User: What is the target, and where does the binder sit on it? Here are the sequences.

Target: MLTIVVPLCAVTSEQVFAQDYDRMSCDELWYERNAIYAAKGYCFKTDRARSVFGRACFPPFGKLTRNETQRVNLIEQWERYYGCR

Starting binder: VKIEKVSDNISRATVKSADFDLEDEDDEVELNVELTFKDGKLVDIDVEGSGDDVSVEPEKIPGGAVAFVEINGDDRILAYFDNTFYLLKDYPDQ

Predicted complex (target, then binder):
């Protein structure tokens, strides 16, 4: 089991293929989805997200690219499939 | 978005959804923003929506400010950083 959150590995867009969303728990899916927003400077409001990702945000304040949006949508489909909420 | 200096320490702007590439879902977003500065640094942000069904929670961040805005049940994030406004639709789940 390998933690994938390594800044140096985030340089290539090809890293997204290494994600196995169908093997993640609800907490892992939640983390992976919100980490995409966090990398883009999203301003989290909830206590849960702030405790994990912090309170600091920065431009572009969570505006995602097309590829990032597609990845978020895929993660959300798996969250819905597992009934994470 | 045009920021108009009102006095040495106060600037104002009207931020509209039309100033950004946001989805147009029959709700016009118009936010009236007042920025208060002291010694060249932003010390306060005040945000008012047009209408009575608007909730705003401003918060300072390094280098600027953010406001969590709820209008008719729809969430928006208004950010101000480096003399630039950002208006984003909140995503549903965090």
């Amino acid at each position: 089991m390998l933690t994938i959150v390594v800044p140096l590995c985030a340089v290539t867009s090809e890293q997204v293929f290494a994600q196995d969303y169908d093997r993640m728990s609800c907490d892992e899916l939640w983390y992976e989805r919100n980490a995409i927003y966090a990398a883009k400077g999203y301003c989290f409001k909830t206590d849960r997200a702030r405790s994990v990702f912090g309170r600091a945000c920065f431009p572009p304040f969570g505006k995602l690219t097309r590829n990032e949006t597609q990845r978020v949508n895929l993660i959300e489909q798996w969250e819905r499939y597992y009934g994470c909420r | 978005v045009k920021i108009e200096k009102v006095s040495d320490n106060i600037s104002r702007a009207t931020v509209k959804s039309a100033d950004f590439d946001l989805e147009d879902e029959d709700d016009e977003v118009e936010l009236n923003v007042e920025l208060t500065f002291k010694d060249g640094k932003l010390v306060d942000i005040d945000v008012e929506g047009s209408g009575d069904d608007v909730s705003v929670e401003p918060e300072k961040i390094p280098g600027g400010a953010v406001a969590f805005v709820e209008i008719n049940g729809d969430d928006r994030i208004l950010a101000y950083f480096d003399n630039t406004f950002y208006l984003l639709k909140d995503y549903p789940d965090q």

Expert: The target is a YARHG domain-containing protein from Ciceribacter, possibly just one domain of it. The site centers on two loop stretches, Tyr42 to Thr46 and Arg55 to Gly62, alongside helical residues including Arg33, Tyr37 and Arg50. The 94-residue minibinder meets it with a sheet, nearby loops and its C-terminal tail. None of these binders has been made or tested, so all structures and binding effects are predictions.

User: Taking the starting binder as the template, what does Gln94→Thr do?

Expert: It is predicted to be neutral, so the template stays. Gln94, the binder's last residue, hydrogen bonds to the target's Tyr42, Lys45 and Thr46 and lies against Phe44. Threonine only grazes the surface. The binder's Asp93 gives up its salt bridge to target Arg85 but picks up Phe44 and Thr46, which may compensate.

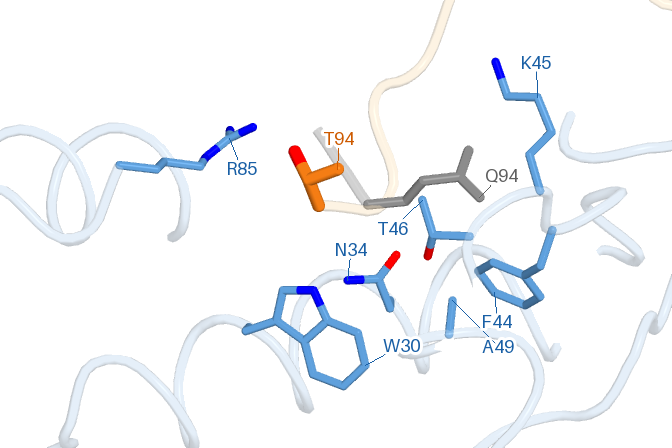
Gln94→Thr near target Phe44, Lys45 and Thr46, with the old side chain gray, the new one orange and target residues blue. In every panel, a dashed line is a polar contact in that particular model; the text goes by what most predictions agree on, which may be fewer bonds.

User: What about Glu59→Lys?

Expert: Predicted affinity is lower. Glu59, on a binder strand, forms salt bridges with the target's Arg50 and Arg55. Lysine puts a positive charge where those arginines would probably repel it, though this variant has no reliable pose to confirm that.

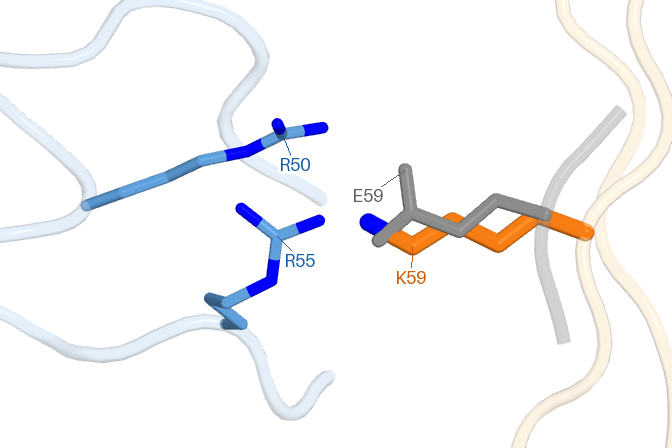
Glu59→Lys with target Arg50 and Arg55.

User: And Glu59→Arg?

Expert: This is also predicted to be deleterious, again with an uncertain pose. Neither positive side chain can replace the glutamate's salt bridges, which suggests that the target's arginine pair prefers an acid. The template keeps Glu59.

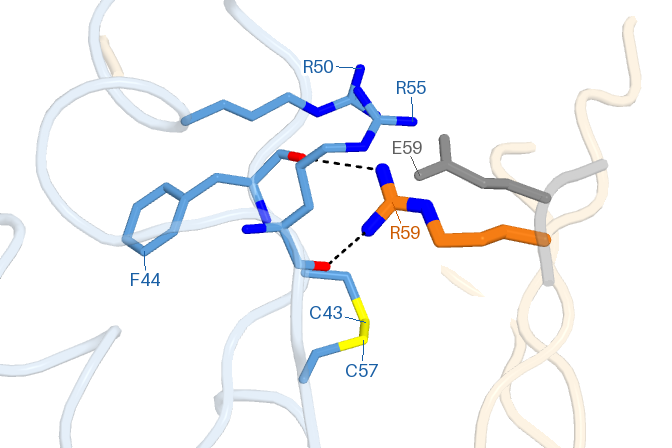
Glu59→Arg with target Arg50, Arg55 and Cys57.

User: How does Phe81→His + Asp93→Ile fare?

Expert: Predicted affinity is higher, and this variant becomes the template. On the binder's sheet, His81 rests against target Pro59 and Phe61, as phenylalanine does. In the tail, Asp93's salt bridge to target Arg85 and backbone hydrogen bond to Arg33 give way to isoleucine packing against Lys45 and Thr46. The binder's Tyr91 also leaves target Asn34 and Tyr37, and Pro62 reaches target Ala56. Because the edits arrive together, neither can take the credit alone.

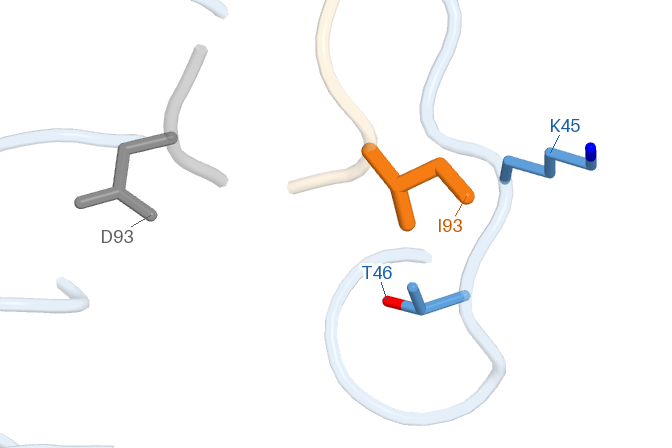
Asp93→Ile with target Lys45 and Thr46, the old binder superimposed on the new pose.

User: What happens with Tyr91→Ile?

Expert: The edit is predicted to be deleterious. In this template, Tyr91 in the binder's tail lies against target Tyr42 and Cys43 and hydrogen bonds to the backbone of Cys43 and Phe61. Isoleucine touches Tyr37 and Tyr42, and its backbone bonds to Tyr42, but its side chain cannot hydrogen bond. Losing tyrosine's two bonds is a likely cause.

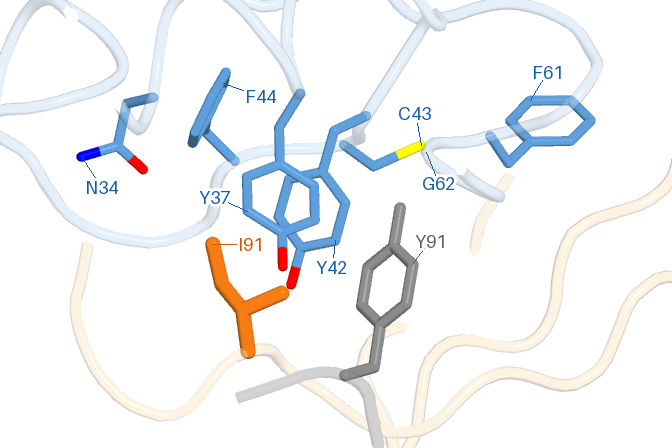
Tyr91→Ile with target Tyr37, Tyr42, Cys43 and Phe61.

User: What does Gln94→Glu give?

Expert: Lower predicted affinity. The template's Gln94 now hydrogen bonds to target Arg33, packs against Asn34, Tyr42 and Phe44, and bonds to Thr46 through its backbone. Glutamate hardly makes contact, even with arginines nearby. A charged side chain may be a poor match for that partly aromatic patch.

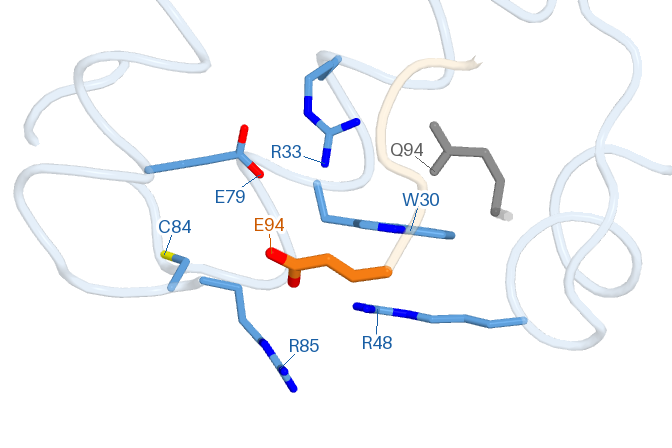
Gln94→Glu near target Trp30, Arg33, Arg48 and Arg85, the old binder overlaid on the new pose.

User: And Gln94→Leu?

Expert: This edit is predicted to be beneficial and joins the template. Leucine gives up the hydrogen bond to target Arg33 but nestles among Tyr37, Tyr42 and Phe44, while its backbone bonds to Lys45 and Thr46. A nonpolar side chain plausibly suits those three rings better than an amide or acid, and may help hold the tail's backbone in place.

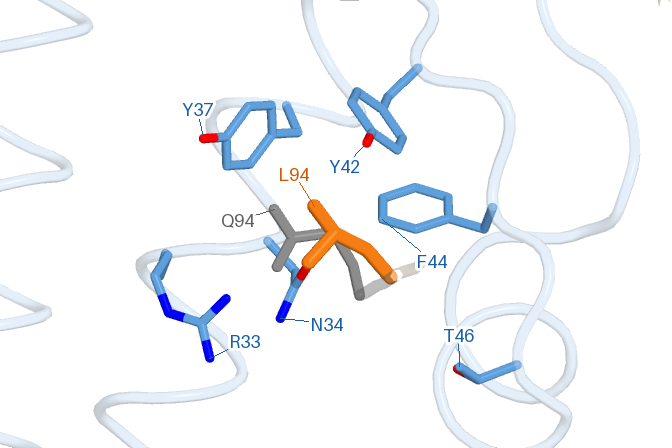
Gln94→Leu with target Tyr37, Tyr42, Phe44 and Thr46.

User: What is the effect of Ala79→Val?

Expert: Predicted affinity is higher, so valine is carried forward. Both residues face target Phe61 from the binder's sheet. Valine's extra methyl groups may fill that space more closely, and its branched shape suits a strand. Other contacts shift too: the binder's Pro62 gains target Arg55, its Ile61 loses target Cys57 and Phe61, and its Phe68 loses target Cys43.

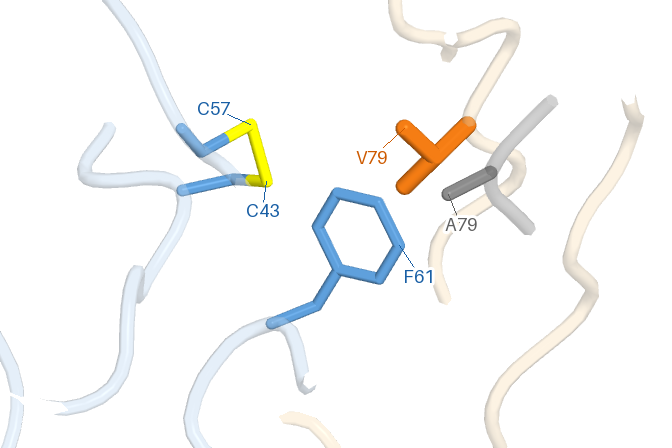
Ala79→Val with target Cys43, Cys57 and Phe61.

User: What about Val79→Lys?

Expert: Predicted affinity is much lower, and valine stays. Lysine still touches target Phe61, but it brings a long, charged side chain into a nonpolar patch, where shedding water is probably costly. Nearby packing rearranges, with the binder's His81 losing target Pro59 and its Val66 moving from target Cys43 to Cys57.

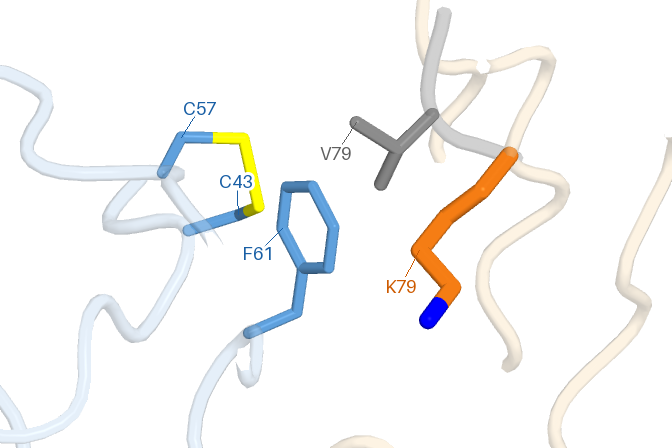
Val79→Lys with target Cys43, Cys57 and Phe61.

User: How does Pro62→Glu do?

Expert: It is predicted to be deleterious. Pro62 sits in a binder loop and leans on target Arg55. Glutamate might seem a natural partner for arginine, but it forms no lasting contact with the target. Removing proline may also loosen the loop.

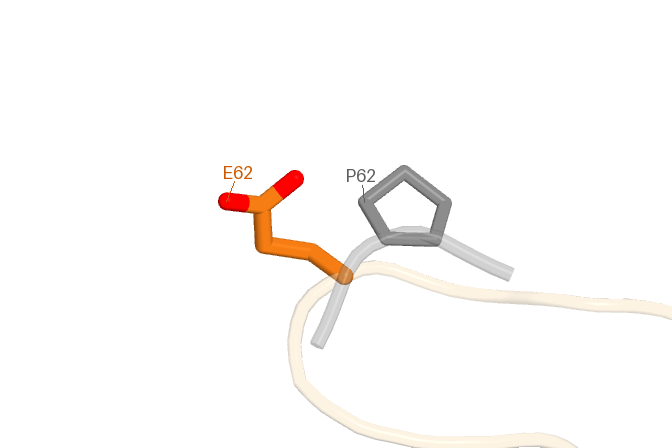
Pro62→Glu, the old binder overlaid on the new pose, with no target residue near enough to draw.

User: And Ile61→Thr + Tyr91→Ala?

Expert: Together they are predicted to be strongly deleterious. The binder's Ile61, in a loop, only brushes target Arg55 and Cys57, whereas threonine packs against Arg55. Ala91 makes no steady contact, giving up tyrosine's packing on target Tyr42, Cys43 and Phe61 and both its hydrogen bonds. That looks like the larger loss, but this variant cannot separate the two edits.

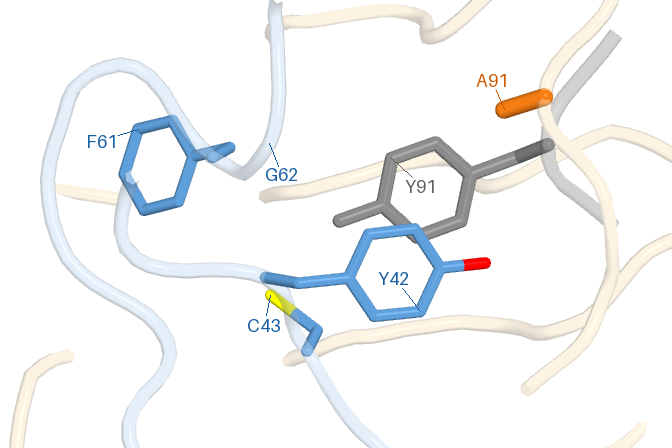
Tyr91→Ala with target Tyr42, Cys43 and Phe61.

User: What does Tyr91→Ser do?

Expert: Predicted affinity is far lower. Serine has a hydroxyl but is apparently too short to reach the backbone of target Cys43 and Phe61, and it engages only Tyr42. Further along the binder's tail, Ile93 and Leu94 both lose contacts with target Lys45, suggesting that the tyrosine helps position them.

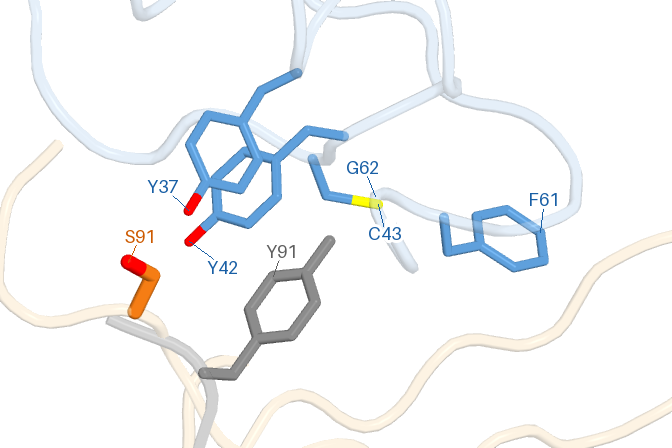
Tyr91→Ser with target Tyr37, Tyr42, Cys43 and Phe61.

User: What about Ile61→Val?

Expert: Predicted affinity is about the same, and the template keeps isoleucine. Valine rests against target Arg55, where isoleucine only skims Arg55 and Cys57. This binder position seems peripheral enough to lose a carbon without consequence.

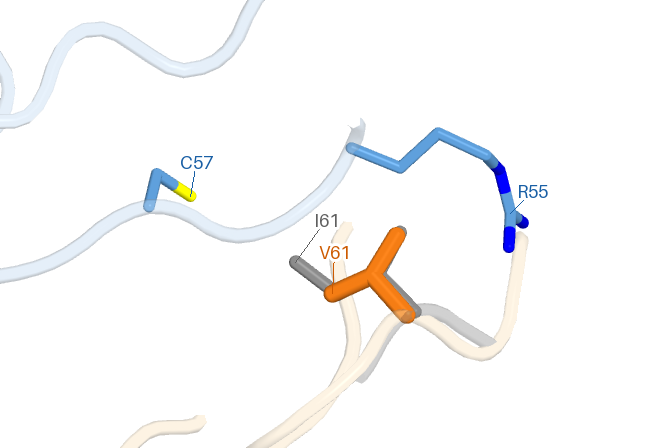
Ile61→Val with target Arg55 and Cys57.

User: How does Tyr91→Phe fare?

Expert: It is predicted to be strongly deleterious. Phenylalanine still packs against target Tyr42, but both the packing and the hydrogen bonds with Cys43 and Phe61 disappear, as does the bond from the binder's Leu94 to target Thr46. Only a hydroxyl is removed, so that group appears to anchor the ring. Taken with serine, this suggests the position needs both tyrosine's reach and its polar tip.

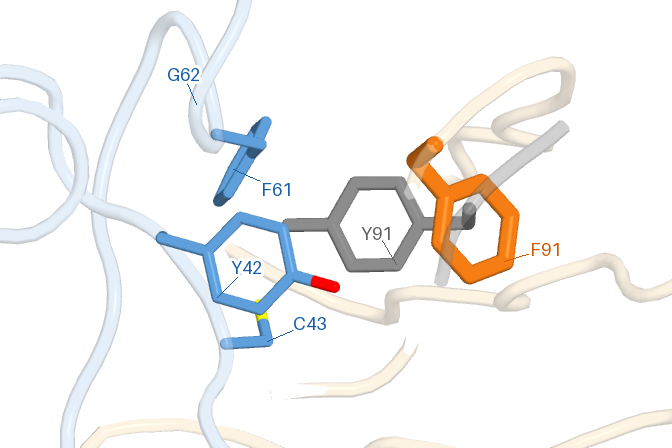
Tyr91→Phe with target Tyr42, Cys43 and Phe61.

User: And Phe68→Met?

Expert: Predicted affinity is much lower. Both side chains reach from the binder's sheet to target Lys45, so the contacts do not explain the drop. A flat, rigid ring may support the lysine, or the binder's own structure, better than flexible methionine.

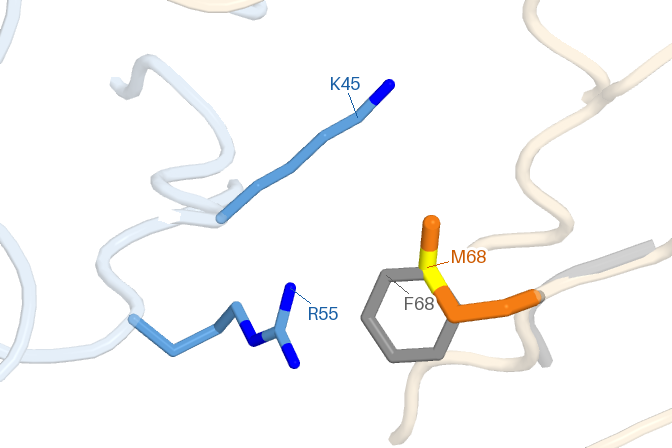
Phe68→Met with target Lys45 and Arg55, the old binder superimposed on the new pose.

User: What happens with Glu57→Phe + Tyr91→Arg?

Expert: The pair is predicted to be strongly deleterious. Glu57, on a binder strand, forms a salt bridge with target Lys45, while phenylalanine finds no stable partner. Arg91 trades tyrosine's bonds to target Cys43 and Phe61 for hydrogen bonds to Tyr37 and Tyr42 and a salt bridge to Glu76. The binder's Glu70 takes over pairing with Lys45. These new contacts apparently fall short, and either edit could be responsible.

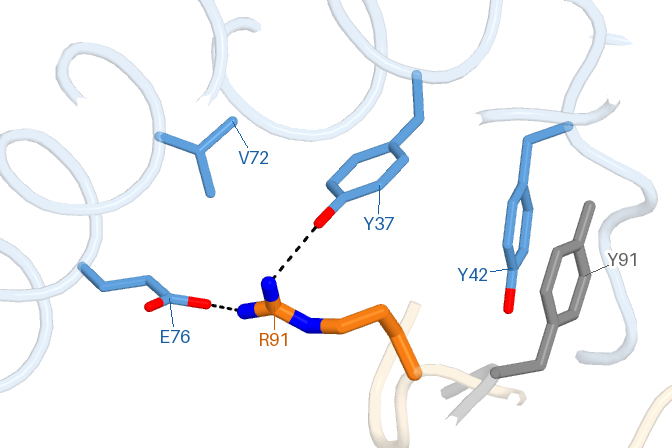
Tyr91→Arg with target Tyr37, Tyr42 and Glu76, the old binder overlaid on the new pose.

User: What does Ile93→Thr do?

Expert: Predicted affinity is far lower. Isoleucine in the binder's tail packs against target Lys45. Threonine loses that contact and instead makes a backbone hydrogen bond to Arg33, as aspartate does in the starting binder. A larger nonpolar side chain probably suits the hydrocarbon part of the lysine better.

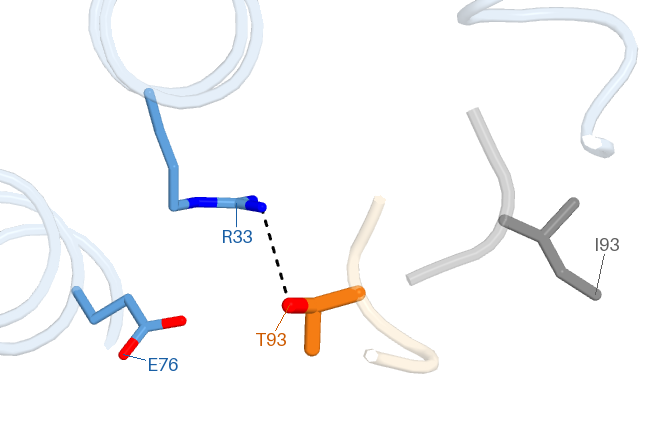
Ile93→Thr with target Arg33 and Glu76, the old binder superimposed on the new pose.

User: Which design is best overall?

Expert: It is the template carrying Ala79→Val + Phe81→His + Asp93→Ile + Gln94→Leu. Its predicted affinity is much higher than the starting binder's, and its interface is modelled with confidence.

Final binder: VKIEKVSDNISRATVKSADFDLEDEDDEVELNVELTFKDGKLVDIDVEGSGDDVSVEPEKIPGGAVAFVEINGDDRILVYHDNTFYLLKDYPIL

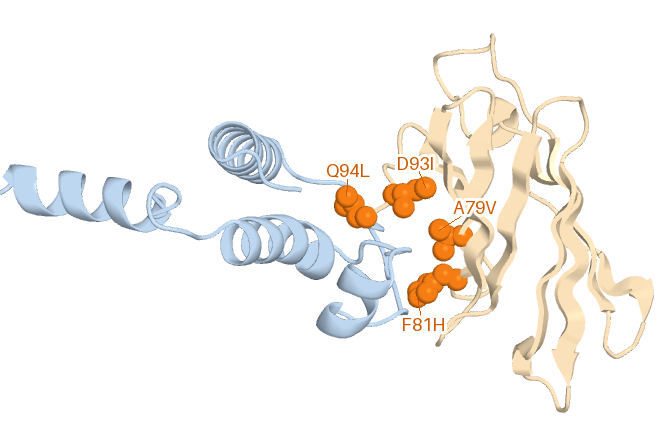
The whole final complex, with the target pale blue, the binder pale orange and the side chains that differ from the start as orange spheres.

User: So what does this target want from a binder?

Expert: The predictions favor a tail held closely against the target's Tyr42 to Thr46 loop. At binder position 91 they favor tyrosine, which packs there while bonding to the backbone of target Cys43 and Phe61. Every replacement tried lowers predicted affinity. They also favor nonpolar residues just beyond it: Ile93 against target Lys45, and Leu94 among target Tyr37, Tyr42 and Phe44.

On the binder's sheet, they favor compact, nonpolar Val79 against target Phe61, aromatic Phe68 against target Lys45, and acidic Glu59 facing target Arg50 and Arg55. Pro62 is worth keeping in the neighboring loop, while position 61 accepts isoleucine or valine. His81 and Glu57 both contact the target, but no variant isolates their value.

The things to avoid are positive charge at binder positions 59 and 79, glutamate at 62 or 94, methionine at 68, threonine at 93, and any loss of the tyrosine's reach or hydroxyl at 91.